# Fitting a nanobody to a Pseudomonas DUF2845 protein

The surface this nanobody covers is mostly a set of strands, flanked by loops, on a DUF2845 domain-containing protein from Pseudomonas. It mixes hydrophobic side chains, charged groups and exposed backbone. All structures here are computed, so every effect on binding is a prediction, not a measurement.

Target sequence: MRCSRGIASEGDTRQEVIDKCGEPVNKEIWEPGVRNQNTKTPKKGAAHVEFWTYGPDGGVYRKLRFIDDRLVQVEIIWK

Starting nanobody: QVQLQESGGGSVQAGGSLRLSCVASGSISGLIYVDWYRQAPGKQRELVAGIFSSGTTYYGDFVKGRFTISRDNAKNTVYLQMDSLKPEDTAVYYCAAIKLRSLYSAEKYWGHGTQVTVSS

Computed backbone of the complex, before any changes:
């Protein structure tokens, strides 16, 4: 993802993305184990998952998925 | 289920080299990245290097070009080439893998670790 202070790329941390792109317009946080439907207890080995939304920019939103503080995916959402 | 097995650890003198291997087996579809961590006695576990299924790599700041992560997809193996080893590199080295389970969830799997000892 091209930003004012660099390119946000796979493997970037949340802080590296902030440094390059600034604050997102939305963050959605999925804590480890809170979504375990079969037990009610934290799932062993669950990773932290977080989604950030950037935009709109030219009618486009970008949704970033972070897993354990690593950017793993950038999804483009068209309006 | 994913199983990770490290190998290639051992003892070397300062300035020496080692190559660590991490072999993944089991339900390995959906693995998105593999990391190497290390932990010395009395210290916190720290990232050494990582590699995405795409081939993108990243390194901890202390590596400073001394270590190289790579993979062989045919063998489901991730390698850590460690050159110019220093006594401060002495630690247990672990591989870890991240697997997607759904849009909102992922799992982290750990290997058992391999000892690296660098003597001066």
């Amino acid at each position: 993802m091209r930003c004012s202070r660099g390119i946000a790329s796979e493997g970037d941390t949340r802080q590296e993305v902030i440094d390059k792109c600034g604050e997102p317009v939305n963050k959605e946080i999925w804590e480890p184990g809170v979504r375990n439907q079969n037990t009610k207890t934290p799932k062993k080995g669950a990773a932290h998952v977080e989604f950030w939304t950037y935009g709109p920019d030219g009618g486009v939103y970008r949704k970033l998925r972070f897993i354990d503080d690593r950017l793993v995916q950038v999804e483009i959402i068209w309006k | 289920q994913v199983q990770l097995q490290e190998s290639g650890g051992g003892s070397v003198q300062a300035g020496g080299s080692l190559r660590l291997s991490c072999v993944a087996s089991g339900s390995i579809s959906g693995l998105i990245y593999v990391d190497w961590y290390r932990q010395a006695p009395g210290k916190q576990r720290e990232l050494v290097a990582g590699i995405f299924s795409s081939g993108t790599t990243y390194y901890g700041d202390f590596v400073k070009g001394r270590f190289t992560i790579s993979r062989d997809n045919a063998k489901n193996t991730v390698y850590l080439q460690m050159d110019s080893l220093k006594p401060e590199d002495t630690a247990v080295y672990y591989c870890a893998a991240i697997k997607l389970r759904s849009l909102y969830s992922a799992e982290k799997y750990w290997g058992h670790g391999t000892q690296v000892t660098v003597s001066s």

Residues are numbered sequentially along each chain, not by an antibody scheme. Each step alters the working design, the best one so far.

## 1. T56->R

In CDR2, T56 hydrogen-bonds to the target's E10 and rests against it. How does T56->R change predicted affinity?

It probably lowers it, and the model finds no reliable binding position. Arginine could pair with glutamate, but may be too long to replace this close contact. T56 stays.

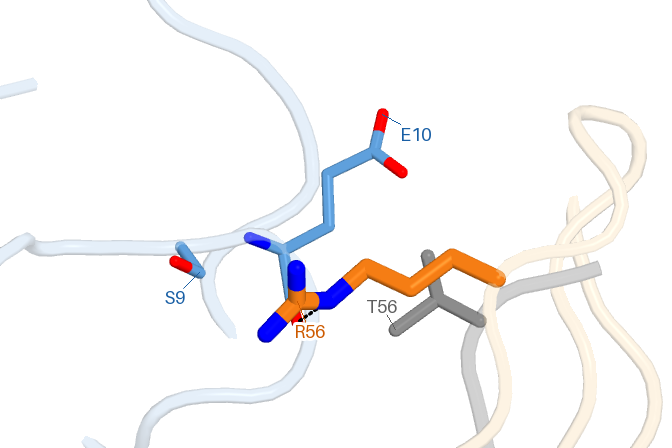
T56->R near the target's S9 and E10, with the old side chain gray, the new one orange and target residues blue. Throughout, dashed lines are the polar contacts of just the one model drawn; a bond that most other predictions lack is treated as absent in the text.

## 2. Y58->F, L103->E and Y104->V

Y58 in CDR2 lies against the target's R70. In CDR3, L103 touches the target's F51, and Y104 both W30 and F51. Would Y58->F, L103->E and Y104->V together be expected to raise or lower binding?

Raise it, most likely, and all three enter the working design. F58 and V104 keep their predecessors' partners, E103 bonds through its backbone to the target's R65, and the binder's Y109 now meets the target's K44. CDR3 may sit better, though no single change can be credited.

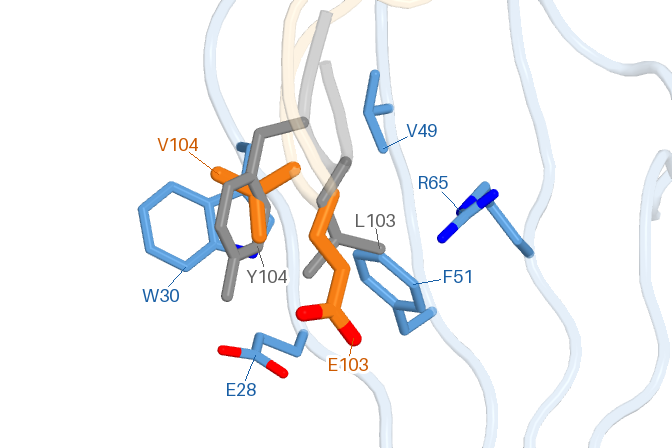
Y104->V and L103->E with the target's W30, F51 and R65.

## 3. E103->A, S105->V and K108->D

In CDR3, E103 has its backbone bond to the target's R65, and S105 grazes the target's V49. K108 bonds backbone to backbone with the target's G45 and forms a salt bridge with D68. Is combining E103->A, S105->V and K108->D an upgrade?

No, a large predicted downgrade, with no dependable pose. An aspartate facing D68 could turn attraction into repulsion, but the other changes may contribute. None is kept.

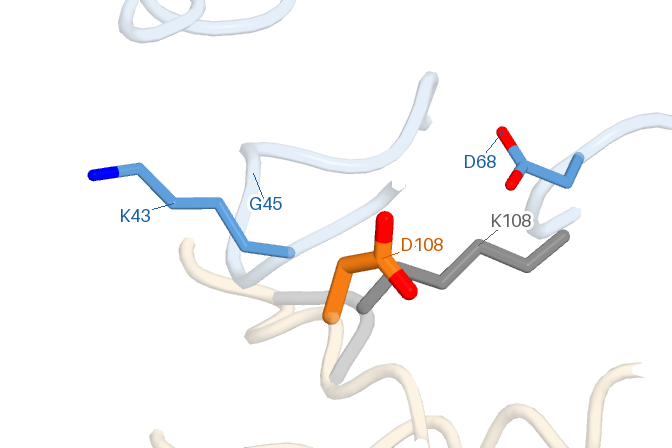
K108->D, overlaid on the earlier design's pose, near the target's K43, G45 and D68.

## 4. Y33->D

Y33 in CDR1 hydrogen-bonds to the backbone of the target's I67 and lies across R70 and V72. Is the interaction likely to be reinforced by Y33->D?

No, it is likely to be badly undermined, and the complex cannot be modelled with confidence. Aspartate presumably offers neither the ring's packing surface nor its reach. Y33 remains.

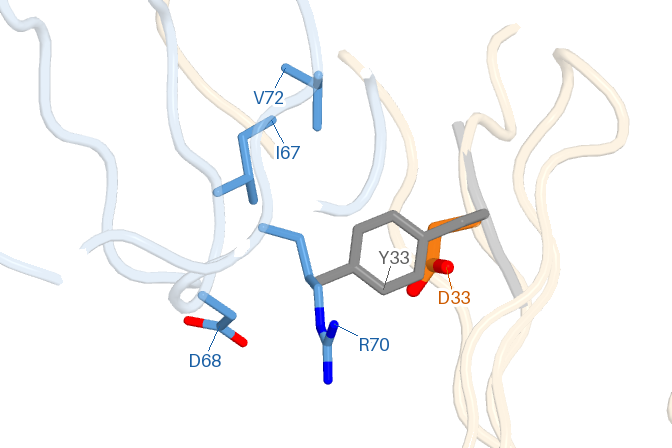
Y33->D, overlaid on the earlier design's pose, with the target's I67, R70 and V72.

## 5. V104->F

V104 in CDR3 sits against the target's aromatic W30 and F51. What does V104->F do to predicted affinity?

It probably lowers it. Phenylalanine touches the same pair, but the binder's Y109 loses the target's K44. A ring here may displace the loop without finding new partners, so valine stays.

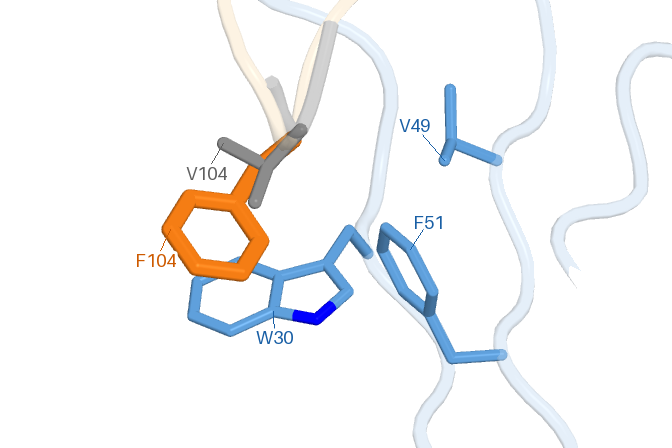
V104->F beside the target's W30, V49 and F51.

## 6. K108->R

K108 ties CDR3 to the target through the G45 backbone and a salt bridge with D68. Should K108->R be expected to strengthen or weaken binding?

Strengthen it considerably, most likely, and the working design adopts it. The partners are unchanged, so they alone do not explain the gain. Arginine's flat, branched tip may engage the carboxylate better than lysine's single amine.

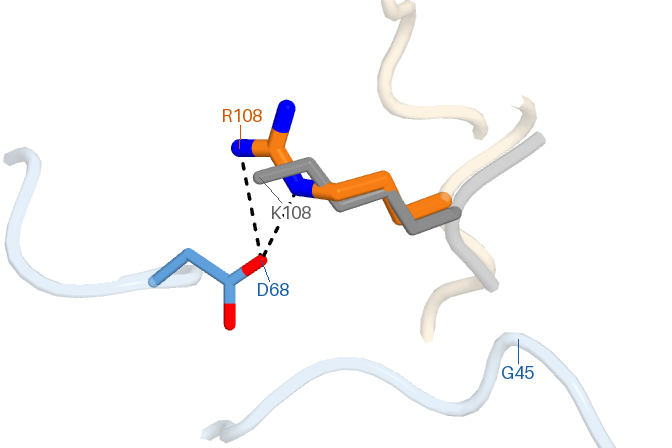
K108->R with the target's G45 and D68.

## 7. R108->H

R108 now holds the target's G45 and D68. Is R108->H an upgrade?

No, the prediction is a steep downgrade, with the binder's placement uncertain. Histidine is shorter and mostly neutral at physiological pH, so it probably cannot sustain the salt bridge. Arginine stays.

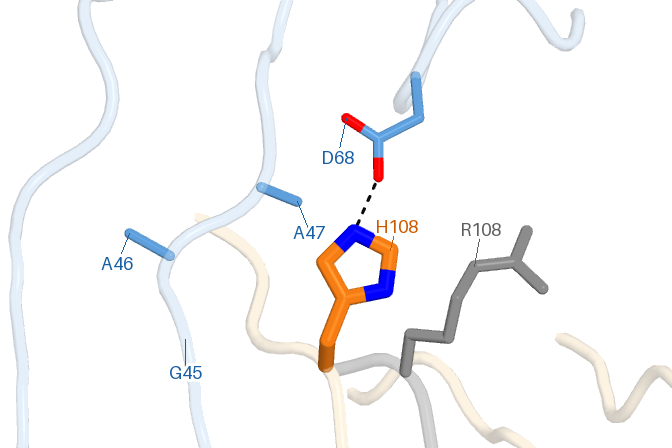
R108->H near the target's G45, A47 and D68.

## 8. S102->R

S102 in CDR3 only brushes the target's R65. Is S102->R likely to reinforce the interaction?

No, it likely undermines it severely, leaving no convincing pose. A bulky positive group near R65 might be repelled, or might distort the loop. Serine is retained.

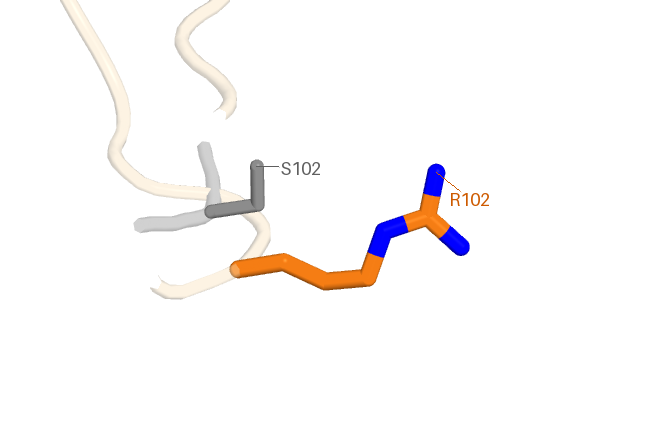
S102->R, with no target residue close enough to be drawn.

## 9. S54->M

S54 in CDR2 hydrogen-bonds to the target's E10. How does S54->M affect predicted affinity?

It probably lowers it sharply. Methionine scarcely reaches E10 and has no hydroxyl to donate a hydrogen bond, which plausibly accounts for the loss. S54 stays.

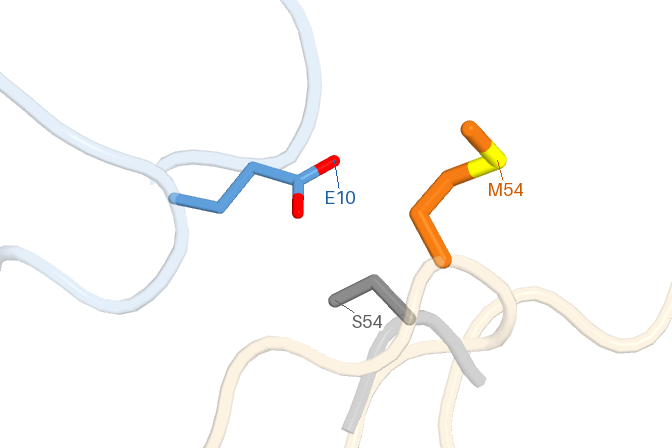
S54->M beside the target's E10.

## 10. L100->W

L100 in CDR3 leans on the target's R65. Would L100->W be expected to raise or lower binding?

Lower it greatly, most likely, so leucine remains. Tryptophan touches the target's I67 and V72 as well as R65, so the contacts do not explain the result. Its bulk may strain the surrounding fit.

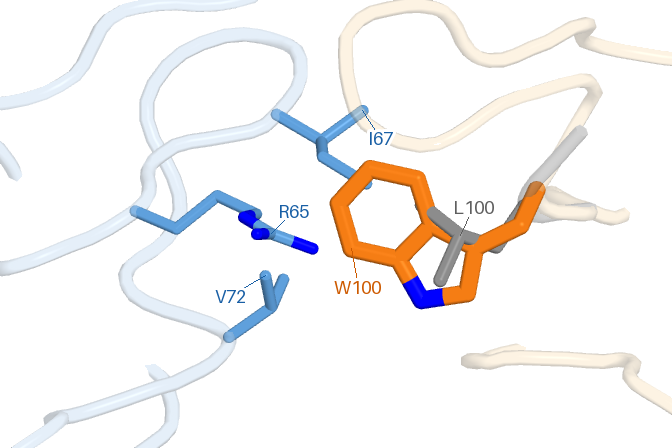
L100->W with the target's R65, I67 and V72.

## 11. I98->W

I98 in CDR3 makes a hydrophobic contact with the target's I67. Is I98->W an upgrade?

No, a major predicted downgrade, and the model cannot settle on a bound arrangement. There may be too little room for an indole ring. The change is dropped.

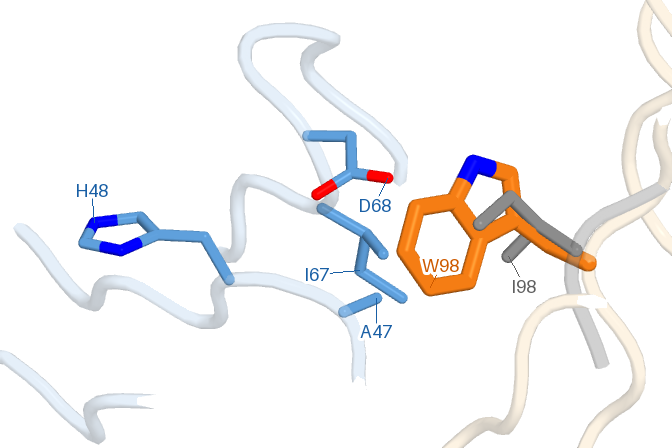
I98->W, overlaid on the earlier design's pose, among the target's A47, H48, I67 and D68.

## 12. I98->V

I98 still rests on the target's I67. Is the interaction likely to be reinforced by I98->V?

Yes, likely reinforced, and valine joins the working design. It keeps the I67 contact, and the binder's L100 now reaches I67 too. Removing one carbon may let the loop close more snugly.

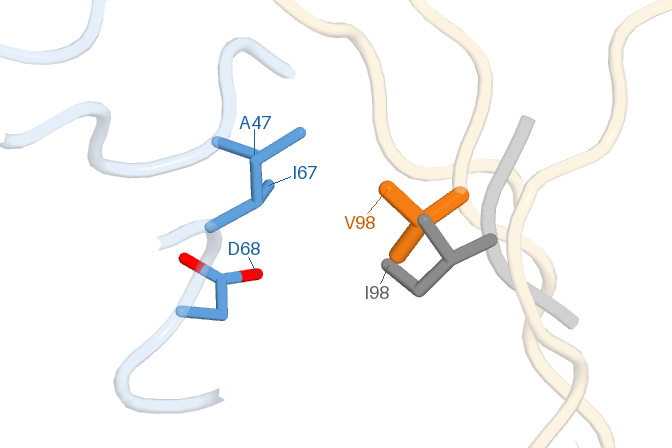
I98->V with the target's A47, I67 and D68.

## 13. A106->L, R108->E and Y109->D

In CDR3, A106 pairs its backbone with the target's A47 and touches I67. R108 holds the target's G45 and D68, while Y109 has no consistent partner. How do A106->L, R108->E and Y109->D change predicted affinity?

They probably lower it drastically, and no trustworthy pose emerges. Leucine may crowd the backbone pairing, and the new acids may repel D68, but these effects cannot be separated. All three are discarded.

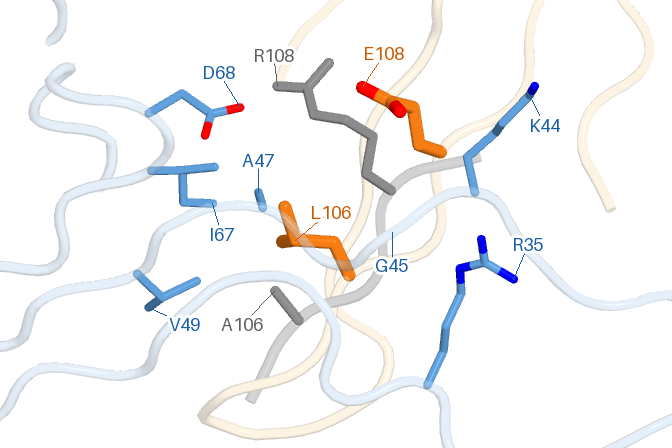
A106->L and R108->E near the target's G45, A47, I67 and D68.

## 14. F52->I, S54->T and E107->R

In CDR2, F52 covers the target's E10, G11 and V72, and S54 bonds to E10. E107 in CDR3 skims the target's K44, G45 and A47. Are F52->I, S54->T and E107->R expected to raise or lower binding?

Lower it, most likely, so none is kept. T54 bonds to and touches E10, while R107 bonds to the K44 backbone and meets G45. The binder's F58 gains G11, and its E103 forms a salt bridge with the target's R65. But I52 retains only E10, and losing the ring's coverage may outweigh those additions.

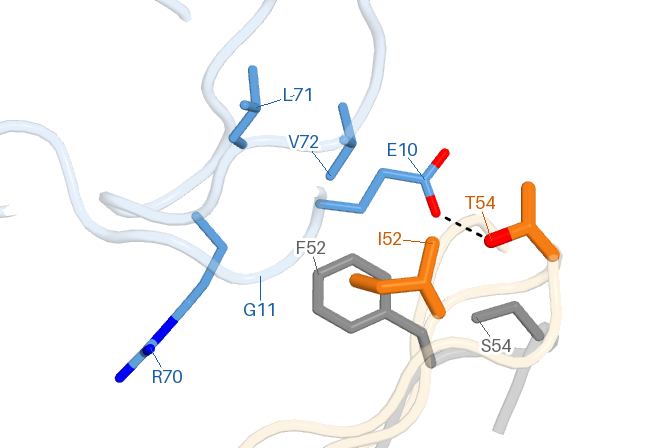
F52->I and S54->T with the target's E10, G11 and V72.

## 15. V98->S

V98 sits against the target's I67. Is V98->S an upgrade?

No, a heavy predicted downgrade, without a reliable pose. Serine is probably too small and polar to pack on isoleucine. Valine stays at a position that seems to need a compact hydrophobic group.

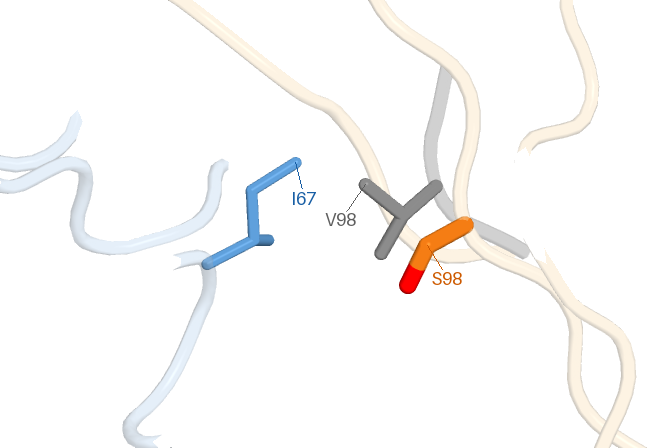
V98->S beside the target's I67.

## 16. S54->T

S54 donates its hydrogen bond to the target's E10. Is S54->T alone likely to reinforce the interaction?

No, it likely leaves it about as it is, and serine stays. Threonine preserves the bond and adds packing on E10, though the binder's L100 loses the target's I67. The hydroxyl seems to be what matters, and the decline in step 14 more likely involves the other two changes.

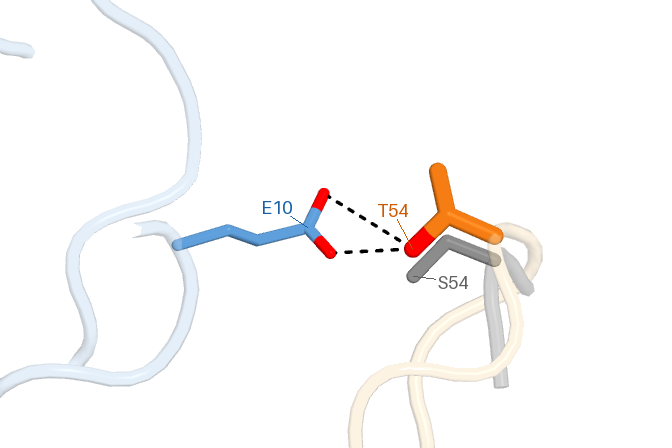
S54->T beside the target's E10.

## 17. Y33->R

Y33 bonds to the target's I67 backbone and spans R70 and V72. How does Y33->R change predicted affinity?

It probably lowers it substantially. Arginine keeps the bond and the R70 contact but misses V72, and the binder's V98 and L100 both lose I67. The ring appears to support this hydrophobic cluster, and a positive charge beside R70 may also cost something. Tyrosine remains.

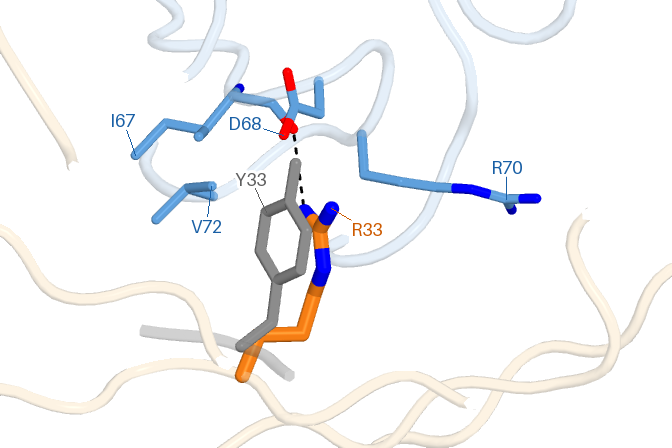
Y33->R with the target's I67, R70 and V72.

## 18. R108->L

R108 pairs with the target's G45 backbone and D68 side chain. Would R108->L be expected to raise or lower binding?

Lower it by a wide margin, most likely, with no clear binding position. Leucine cannot form a salt bridge, which again suggests that D68 needs a positive partner. Arginine is kept.

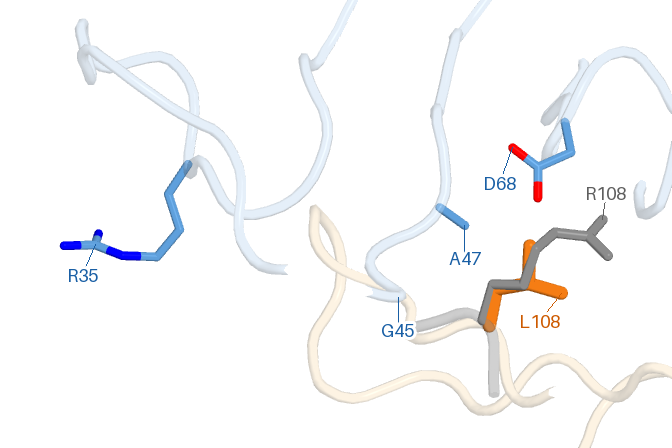
R108->L near the target's G45, A47 and D68.

## What this target wants from a binder

The best design carries Y58->F, I98->V, L103->E, Y104->V and K108->R. Its interface is modelled with confidence, and it is predicted to bind far better than the starting nanobody.

Final sequence: QVQLQESGGGSVQAGGSLRLSCVASGSISGLIYVDWYRQAPGKQRELVAGIFSSGTTFYGDFVKGRFTISRDNAKNTVYLQMDSLKPEDTAVYYCAAVKLRSEVSAERYWGHGTQVTVSS

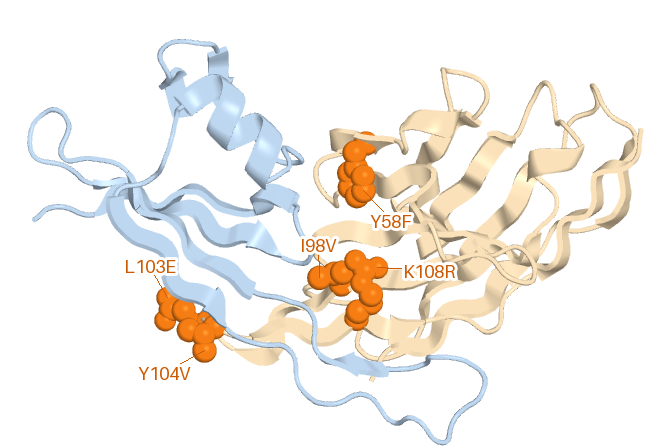
The final complex, with the target pale blue, the binder pale orange and side chains that differ from the start as orange spheres.

The predictions favor a long, positive side chain at binder position 108, ideally arginine, facing the target's D68. The backbones of R108 and A106 pair with the target's G45 and A47.

Around the target's I67 and V72, they favor a close hydrophobic fit: tyrosine at binder position 33, valine at 98 and leucine at 100, alongside I32 and probably a ring at 52. The target's E10 suits small hydroxyl side chains, serine or threonine at 54 and threonine at 56. Against the target's W30 and F51, valine at 104 does better than phenylalanine. F58 and E103 are supported only as part of a group, and E103 lies near the like charge of the target's E75.

The predictions argue against tryptophan at 98 or 100, serine at 98, arginine at 56 or 102, a charge in place of Y33, and losing the hydroxyl at 54 or the positive charge at 108. On this surface, touching more residues counts for little unless size and chemistry also fit.